Notes on a minibinder against a DUF985 domain protein

A loop proline, its nonpolar ring lying near several phenylalanines, marks this site on the DUF985 domain-containing protein from Actinomycetes. Every structure and every effect on binding described here comes from computational prediction, not from a laboratory test.

Target sequence: MSERPELAEALDLQPHPEGGWFRETYRSPVEFEPDGYDGARASATAIHFLLLPHEKSAPHTVRSDEIWLWQRGGPLLLNIGGDEVILGPDVERGQLLQAVVPAGVSQAARPAGDDYVLVSCVVAPGFDFADFRLD

Starting minibinder, 89 residues: LEQERKKLALIINAFERAGSEELVRKGRRVYDLVVRFAAGQSEERARELRAAFDELLEAILRNYKGELTKQLFYRGMRRMMRQILRPYQ

The predicted pose of the binder on its target:
Amino acid sequence: MSERPELAEALDLQPHPEGGWFRETYRSPVEFEPDGYDGARASATAIHFLLLPHEKSAPHTVRSDEIWLWQRGGPLLLNIGGDEVILGPDVERGQLLQAVVPAGVSQAARPAGDDYVLVSCVVAPGFDFADFRLD
Amino acid sequence: LEQERKKLALIINAFERAGSEELVRKGRRVYDLVVRFAAGQSEERARELRAAFDELLEAILRNYKGELTKQLFYRGMRRMMRQILRPYQ
């Protein structure tokens, strides 16, 4: 317990299997059976996702589109299928406030600097571990 | 079964970072039995693996307080069990 970062404690975040800290904050009550999935999914899910300095989101794919939305902290380096973008607040220097990782495209992330990064991640159709694959 | 094994390893690492000794122990048990099951499937190995998954599922319910996160892990592990043990329903 004492090893949980203060921000993770404040937001009640747990370790994520891909790396970092998370909590699912939204799961749509609207469900459907999308083509190519093994059953029903919520129409969308959202999480808080926190990366501390030196943490990373390991390379993986998700069967659904994933939207990364920068919220707080330092800039984030997000790799989308081999192309890198920087999420962060400095839009005038080309940082993005949000980015989409298309379904099935490899993604990985890490803080670009020495500060933590807090983002939201929205997945549509909603996330299930069955849809997650490691590279 | 290789992707399932990889996912288990990551999930166990998350349990370890959370400091949950019970989840780590039961997750590692499932992992070892998946490896054995992959090396030679049998009714006996299927029963043993199912029992280990059941224990892990119960441990998830005991160790996670947040309902959404608890259910995400629970459903994920139950679905993995069904996928691995499909021929032995």

The proline is target Pro17. Leu10, Ile11 and Ala14 of binder helix 1 gather around it, while Gln3, Lys7 and Arg17 of the same helix hydrogen-bond to the target backbone. Binder helix 4 lays Leu72 and Phe73 against target Phe22 and Phe129, and brings Arg75 and Arg79 to a patch of mixed charge. All mutations are in the binder, and each mutant is built on the running best, initially the starting design.

Mutant 1. The binder bearing K7N+G76I is predicted to stick to the target far worse than the running best. Binder Lys7 normally lies along target Phe132 and hydrogen-bonds to the backbone there and at Phe129, which binder Gly76 grazes. The mutant cannot be placed reliably. Asparagine may be too short for those bonds, or isoleucine too bulky for the gap.

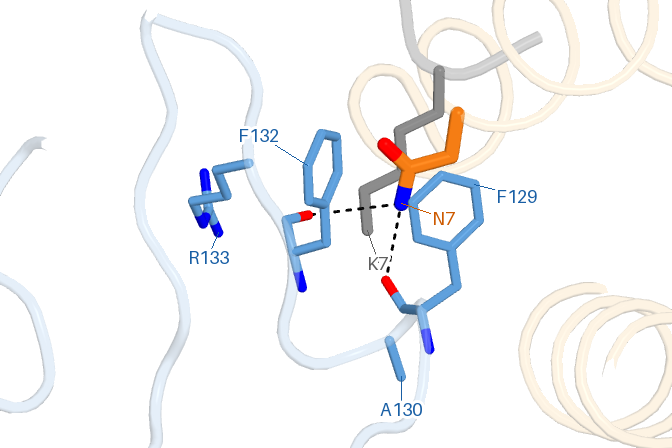
K7N beside target Phe129, Phe132 and Arg133, with the old side chain gray, the new one orange and target residues blue. These views use one predicted model apiece and draw its polar contacts as dashes; only those that persist from model to model count as bonds in the text.

Mutant 2. According to the prediction, Q3N+T69I makes the binder much worse at holding the target. Binder Gln3 rests on target Arg133 and hydrogen-bonds to the Leu134 backbone, whereas the shorter Asn3 hardly reaches either. Binder Ile69 gains contact with target Gln14 and Phe22, but binder Leu68 leaves target Thr25. The lost bond is a plausible cause, though neither mutation is isolated.

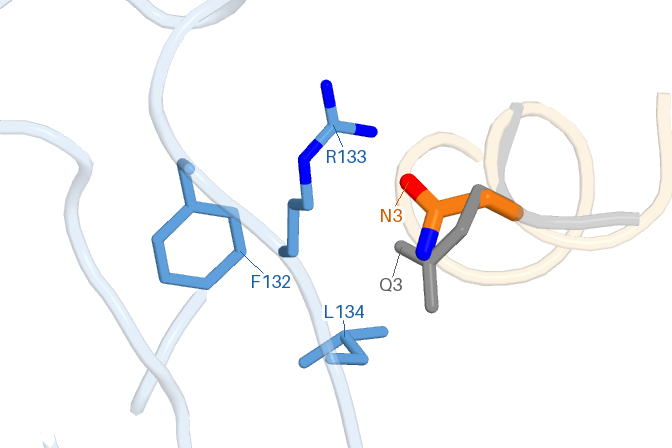
Q3N with target Phe132, Arg133 and Leu134.

Mutant 3. The I11F variant is assessed here, and its predicted binding is stronger than that of the running best. Binder Ile11 meets only target Pro17; Phe11 also reaches target Phe129. An aromatic ring spanning proline and phenylalanine likely outweighs the hydrogen bond that binder Arg79 loses to the target Asp38 backbone. I11F is carried forward.

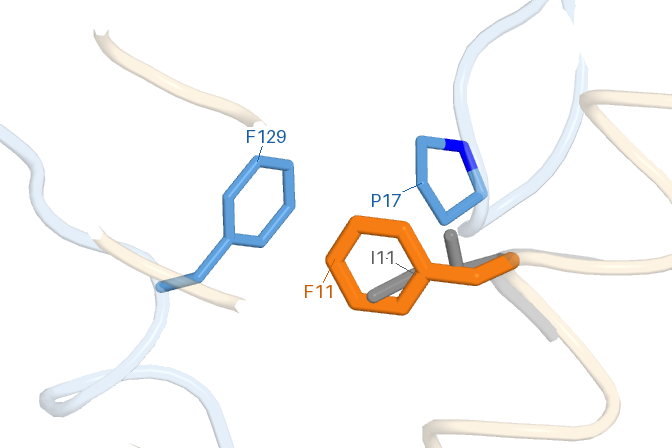
I11F with target Pro17 and Phe129.

Mutant 4. The K6L variant roughly keeps its predicted affinity. Binder Lys6 leans on target Leu134, and leucine only brushes it, which suggests that this contact contributes little. The running best is unchanged.

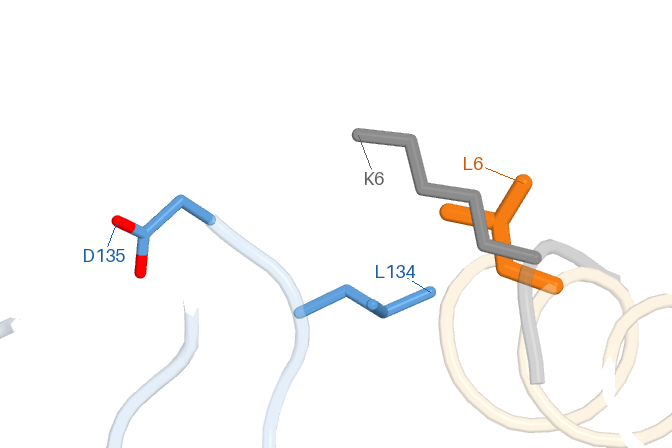
K6L near target Leu134 and Asp135.

Mutant 5. Introduce Q3D+F11W and the result is a decline in predicted binding. Binder Asp3 forms a salt bridge with target Arg133 but lacks glutamine's bond to the Leu134 backbone. Binder Trp11 keeps target Phe129 and lets go of Pro17. Binder Lys7 also loses its bond to target Phe129, and binder Arg79 its packing against target Asp128. The larger ring may fit poorly, but either mutation could be responsible.

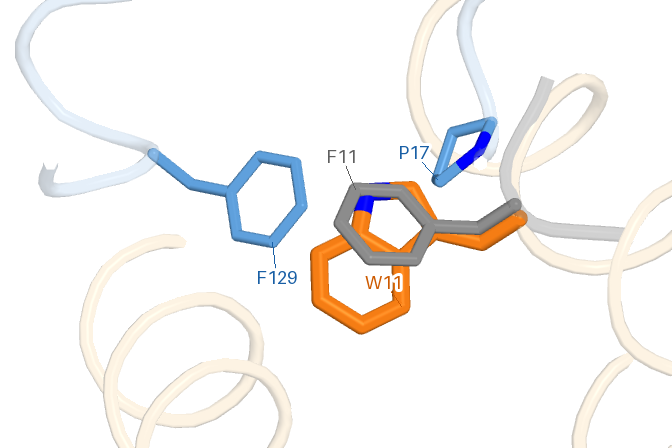
F11W with target Pro17 and Phe129.

Mutant 6. The binder bearing L10Q is expected to stick about as well as the running best. Binder Gln10 retains leucine's contacts with target Pro17 and Leu134 but not Phe132, while binder Arg79 regains its bond to target Asp38. Glutamine's methylene groups may supply enough nonpolar surface here. The mutation is not kept.

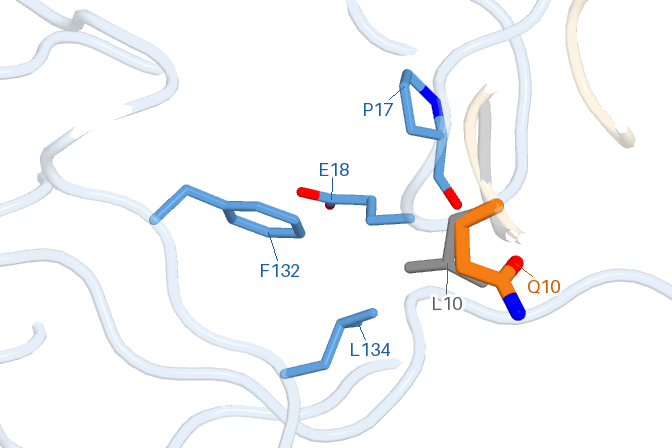
L10Q among target Pro17, Glu18, Phe132 and Leu134.

Mutant 7. According to the prediction, Q3R+F73A leaves the binder far worse at holding the target. Binder Phe73 covers target Pro17, Phe22 and Phe129, and alanine leaves that patch almost bare. Binder Arg3 loses the backbone bond and sets a positive charge beside target Arg133. Binder Lys7, Ala14 and Arg79 shed contacts too. Lost hydrophobic burial and charge repulsion may both contribute.

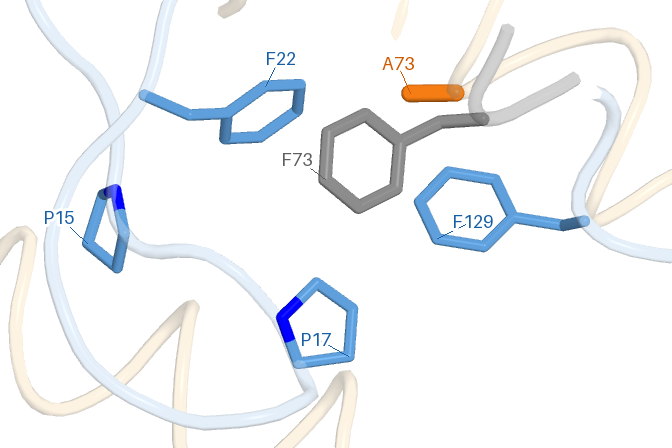
F73A with target Pro15, Pro17, Phe22 and Phe129.

Mutant 8. For the A14L+R17N variant, computed binding is far weaker than that of the running best. Binder Ala14 ordinarily nestles against target Pro15 and Pro17, and binder Arg17 hydrogen-bonds to the backbone of target His16 and Gly20. No dependable bound structure emerges, so crowding by leucine and insufficient reach by asparagine remain conjectures.

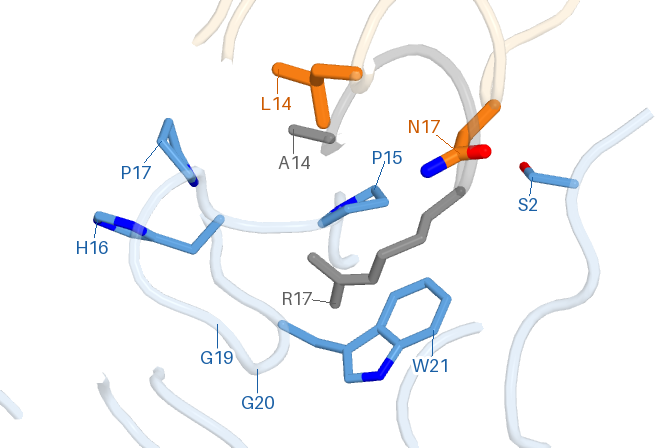
A14L+R17N with target Pro15, His16, Pro17 and Gly20.

Mutant 9. The A18M variant holds about the same modelled affinity. Binder Met18 touches target Pro15 just as alanine does, and binder Arg79 recovers its bond to target Asp38. There seems to be room for a longer side chain but little reward for it. Ala18 stays in the binder.

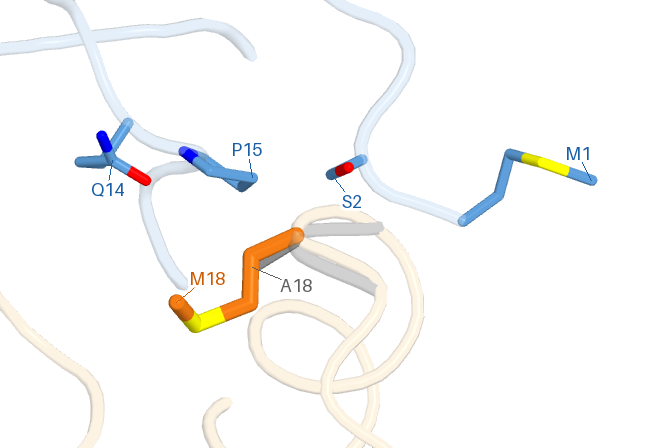
A18M near target Met1, Ser2, Gln14 and Pro15.

Mutant 10. Introduce R17W+L72S and what follows is a steep decline in predicted binding. Tryptophan removes the guanidinium with which binder Arg17 can grip the target backbone. Serine replaces binder Leu72, a nonpolar partner for target Phe22, Phe127 and Phe129, with a small polar group. Either loss could matter, and the complex is too uncertain to show new contacts.

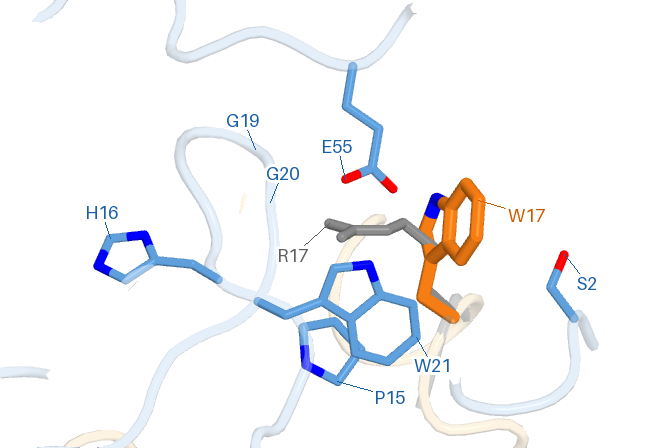
R17W with target Pro15, His16, Gly20 and Trp21.

Mutant 11. The binder bearing R17T+A18L is predicted to stick worse than the running best. Binder Thr17 meets target Pro15 and Trp21 but lacks arginine's bonds to His16 and Gly20. Binder Leu18 only skims target Gln14 and Pro15. The bond from binder Arg79 to target Asp38 returns, apparently without making up for these losses.

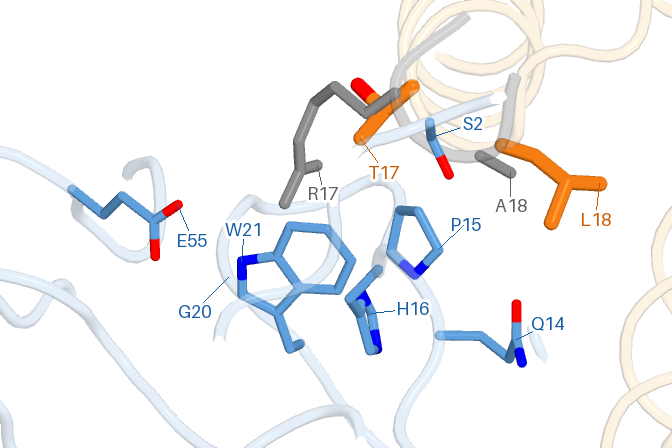
R17T+A18L with target Gln14, Pro15, His16, Gly20 and Trp21.

Mutant 12. According to the prediction, G66D+L68G makes the binder better at holding the target. In a binder loop, Asp66 settles against target Arg23, where glycine has no lasting contact, although it also nears the like charge of target Asp12. Binder Gly68 largely gives up leucine's contact with target Glu24. Binder Thr69 gains target Gln14, and binder Arg79 loses its packing against target Asp128. Attraction to the arginine or a closer seating of helix 4 may explain the gain. Both mutations are carried forward.

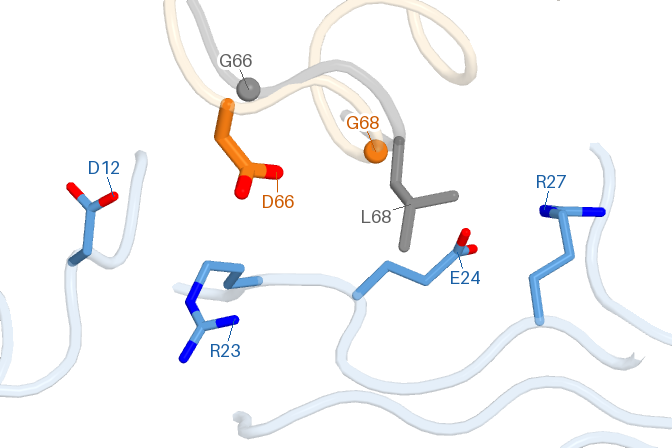
G66D+L68G with target Asp12, Arg23, Glu24 and Arg27.

Mutant 13. The variant under assessment is F11I+G27A, and its predicted binding is weaker than that of the running best. Binder Ile11 keeps target Pro17 but loses Phe129, while binder Arg75 picks up contact with target Arg27. Binder position 27, in helix 2, makes no persistent target contact either way. Since this reverses mutant 3, the missing ring is the likelier cause.

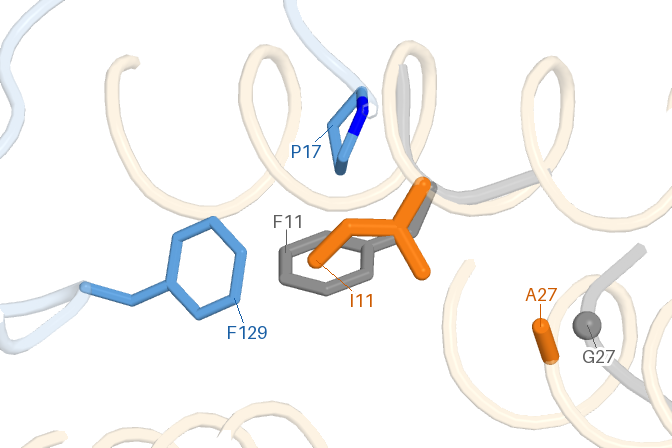
F11I+G27A with target Pro17 and Phe129.

Mutant 14. The R17V variant loses predicted affinity. Binder Val17 sits against target Pro15 and Trp21, but its side chain cannot hydrogen-bond to the backbone of His16 and Gly20. Binder Arg75 gains a salt bridge with target Asp128. This single mutation suggests that nonpolar contact at position 17 is a poor substitute for arginine's hydrogen bonds.

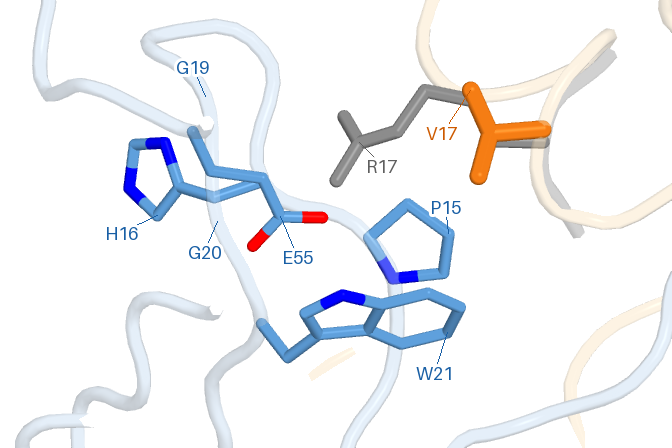
R17V with target Pro15, His16, Gly20 and Trp21.

Mutant 15. Introduce R79S+Q83V and the result is an improvement in predicted binding. Binder Arg79 forms salt bridges with target Asp38 and Asp128 but lies close to target Arg41; Ser79 merely grazes target Ala130. Binder Val83 drops glutamine's faint contact with target Asp38. Binder Arg75 now pairs with target Asp128, and binder Leu72 adds target Glu24. Relief of repulsion, with another arginine taking over a salt bridge, may be the benefit. The pair is carried forward.

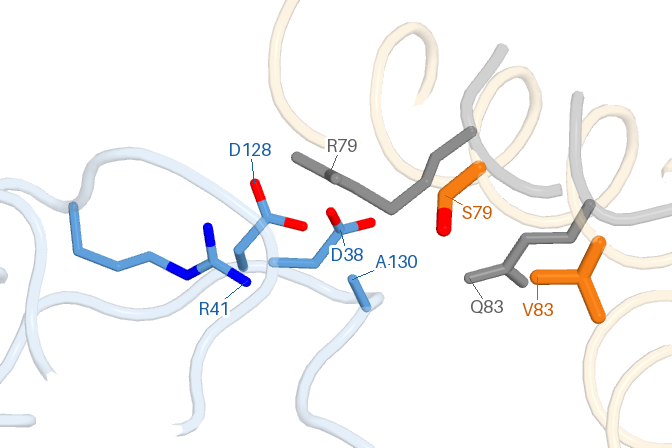
R79S+Q83V with target Asp38, Arg41, Asp128 and Ala130.

Mutant 16. The binder bearing R17W+R75H is expected to stick far worse than the running best. Binder Trp17 lies against target Pro15 and Trp21 without arginine's backbone bonds. Binder His75, shorter and mostly uncharged, avoids the like charge of target Arg27 but forfeits the salt bridge to Asp128. Losing polar anchors on both helices may explain the size of the drop.

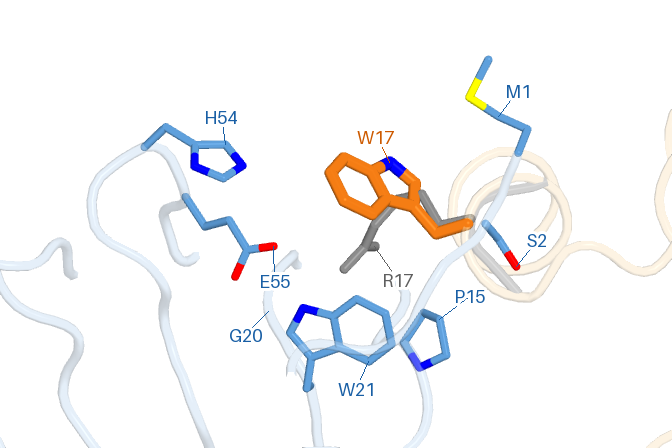
R17W near target Pro15, Gly20, Trp21 and Glu55.

Mutant 17. According to the prediction, Q3K+R75E makes the binder worse at holding the target. Binder Lys3 trades glutamine's packing and backbone bond for a like-charge encounter with target Arg133, and binder Lys6 slips off target Leu134. Binder Glu75 cannot replace arginine's salt bridge with target Asp128. Both new charges look poorly matched, though their effects cannot be separated.

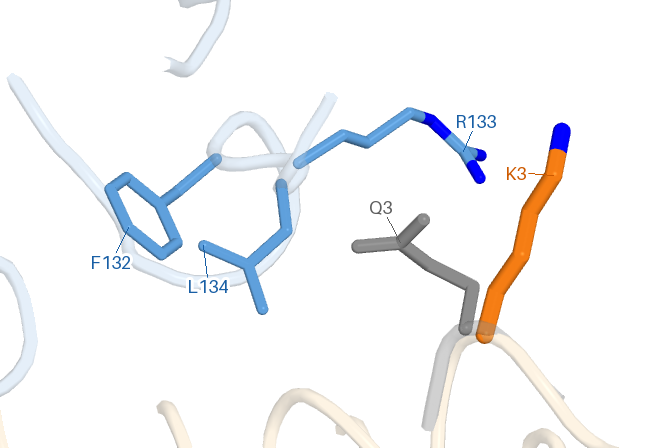
Q3K with target Phe132, Arg133 and Leu134.

Mutant 18. For the K6L+F73W variant, computed binding is much weaker than that of the running best. Binder Trp73 keeps target Pro17 but loses Phe22, and binder Thr69 and Leu72 come away from target Gln14 and Glu24, respectively. Binder Leu6 again only brushes target Leu134. Because K6L alone is about neutral in an earlier background, suspicion falls on tryptophan, which may wedge helix 4 outward.

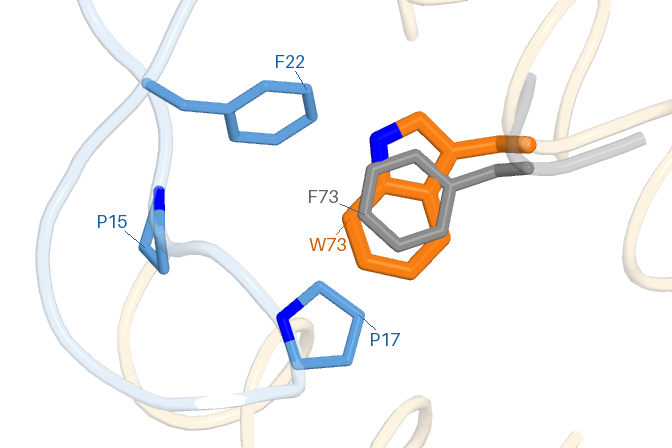
F73W with target Pro15, Pro17 and Phe22.

Mutant 19. The A14L variant loses a great deal of predicted affinity. Binder Leu14 keeps alanine's contacts with target Pro15 and Pro17 and adds His16. However, binder Gln3 and Lys6 lose their packing against target Leu134, and binder Ala18 leaves target Pro15. Extra bulk here probably levers helix 1 out of its seat.

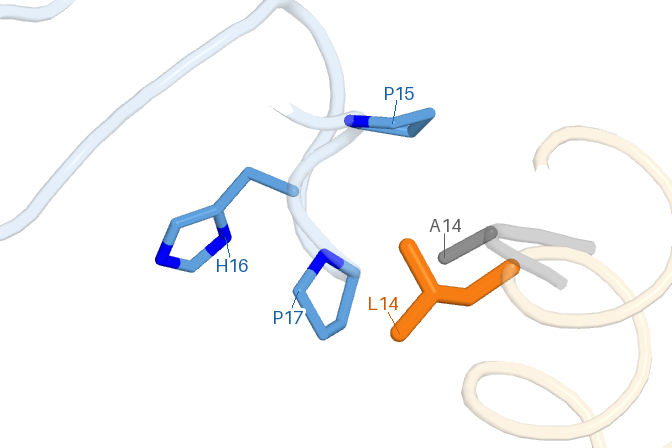
A14L with target Pro15, His16 and Pro17.

The overall best is mutant 15, which carries I11F+G66D+L68G+R79S+Q83V. It is predicted to bind far better than the starting design, and its interface is modelled with confidence.

Final sequence: LEQERKKLALFINAFERAGSEELVRKGRRVYDLVVRFAAGQSEERARELRAAFDELLEAILRNYKDEGTKQLFYRGMRSMMRVILRPYQ

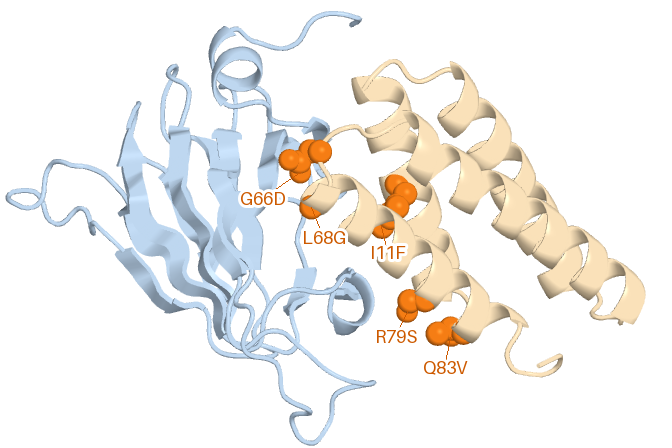
The whole final complex, with the target pale blue, the binder pale orange and side chains that differ from the start as orange spheres.

The predictions favor a binder that fits closely around target Pro17, Phe22 and Phe129. That means phenylalanine at binder positions 11 and 73 and a small alanine at 14. Leucine at 14 is costly by itself, and isoleucine at 11 falls short. Tryptophan at 11 or 73, alanine at 73 and serine in place of Leu72 also look best avoided, although each appears only alongside another mutation.

Around this core, the predictions favor long polar side chains that reach the target backbone: binder Arg17 most clearly, and Gln3 and Lys7 on the evidence of paired mutations. No shorter or charged replacement at position 3 appears in an improved mutant. On and near helix 4, the favored arrangement is Asp66 with Gly68 and Ser79 with Val83, leaving binder Arg75 to pair with target Asp128 and keeping positive charge away from target Arg41. Binder positions 6, 10 and 18 tolerate the single substitutions tried, with little change in predicted binding.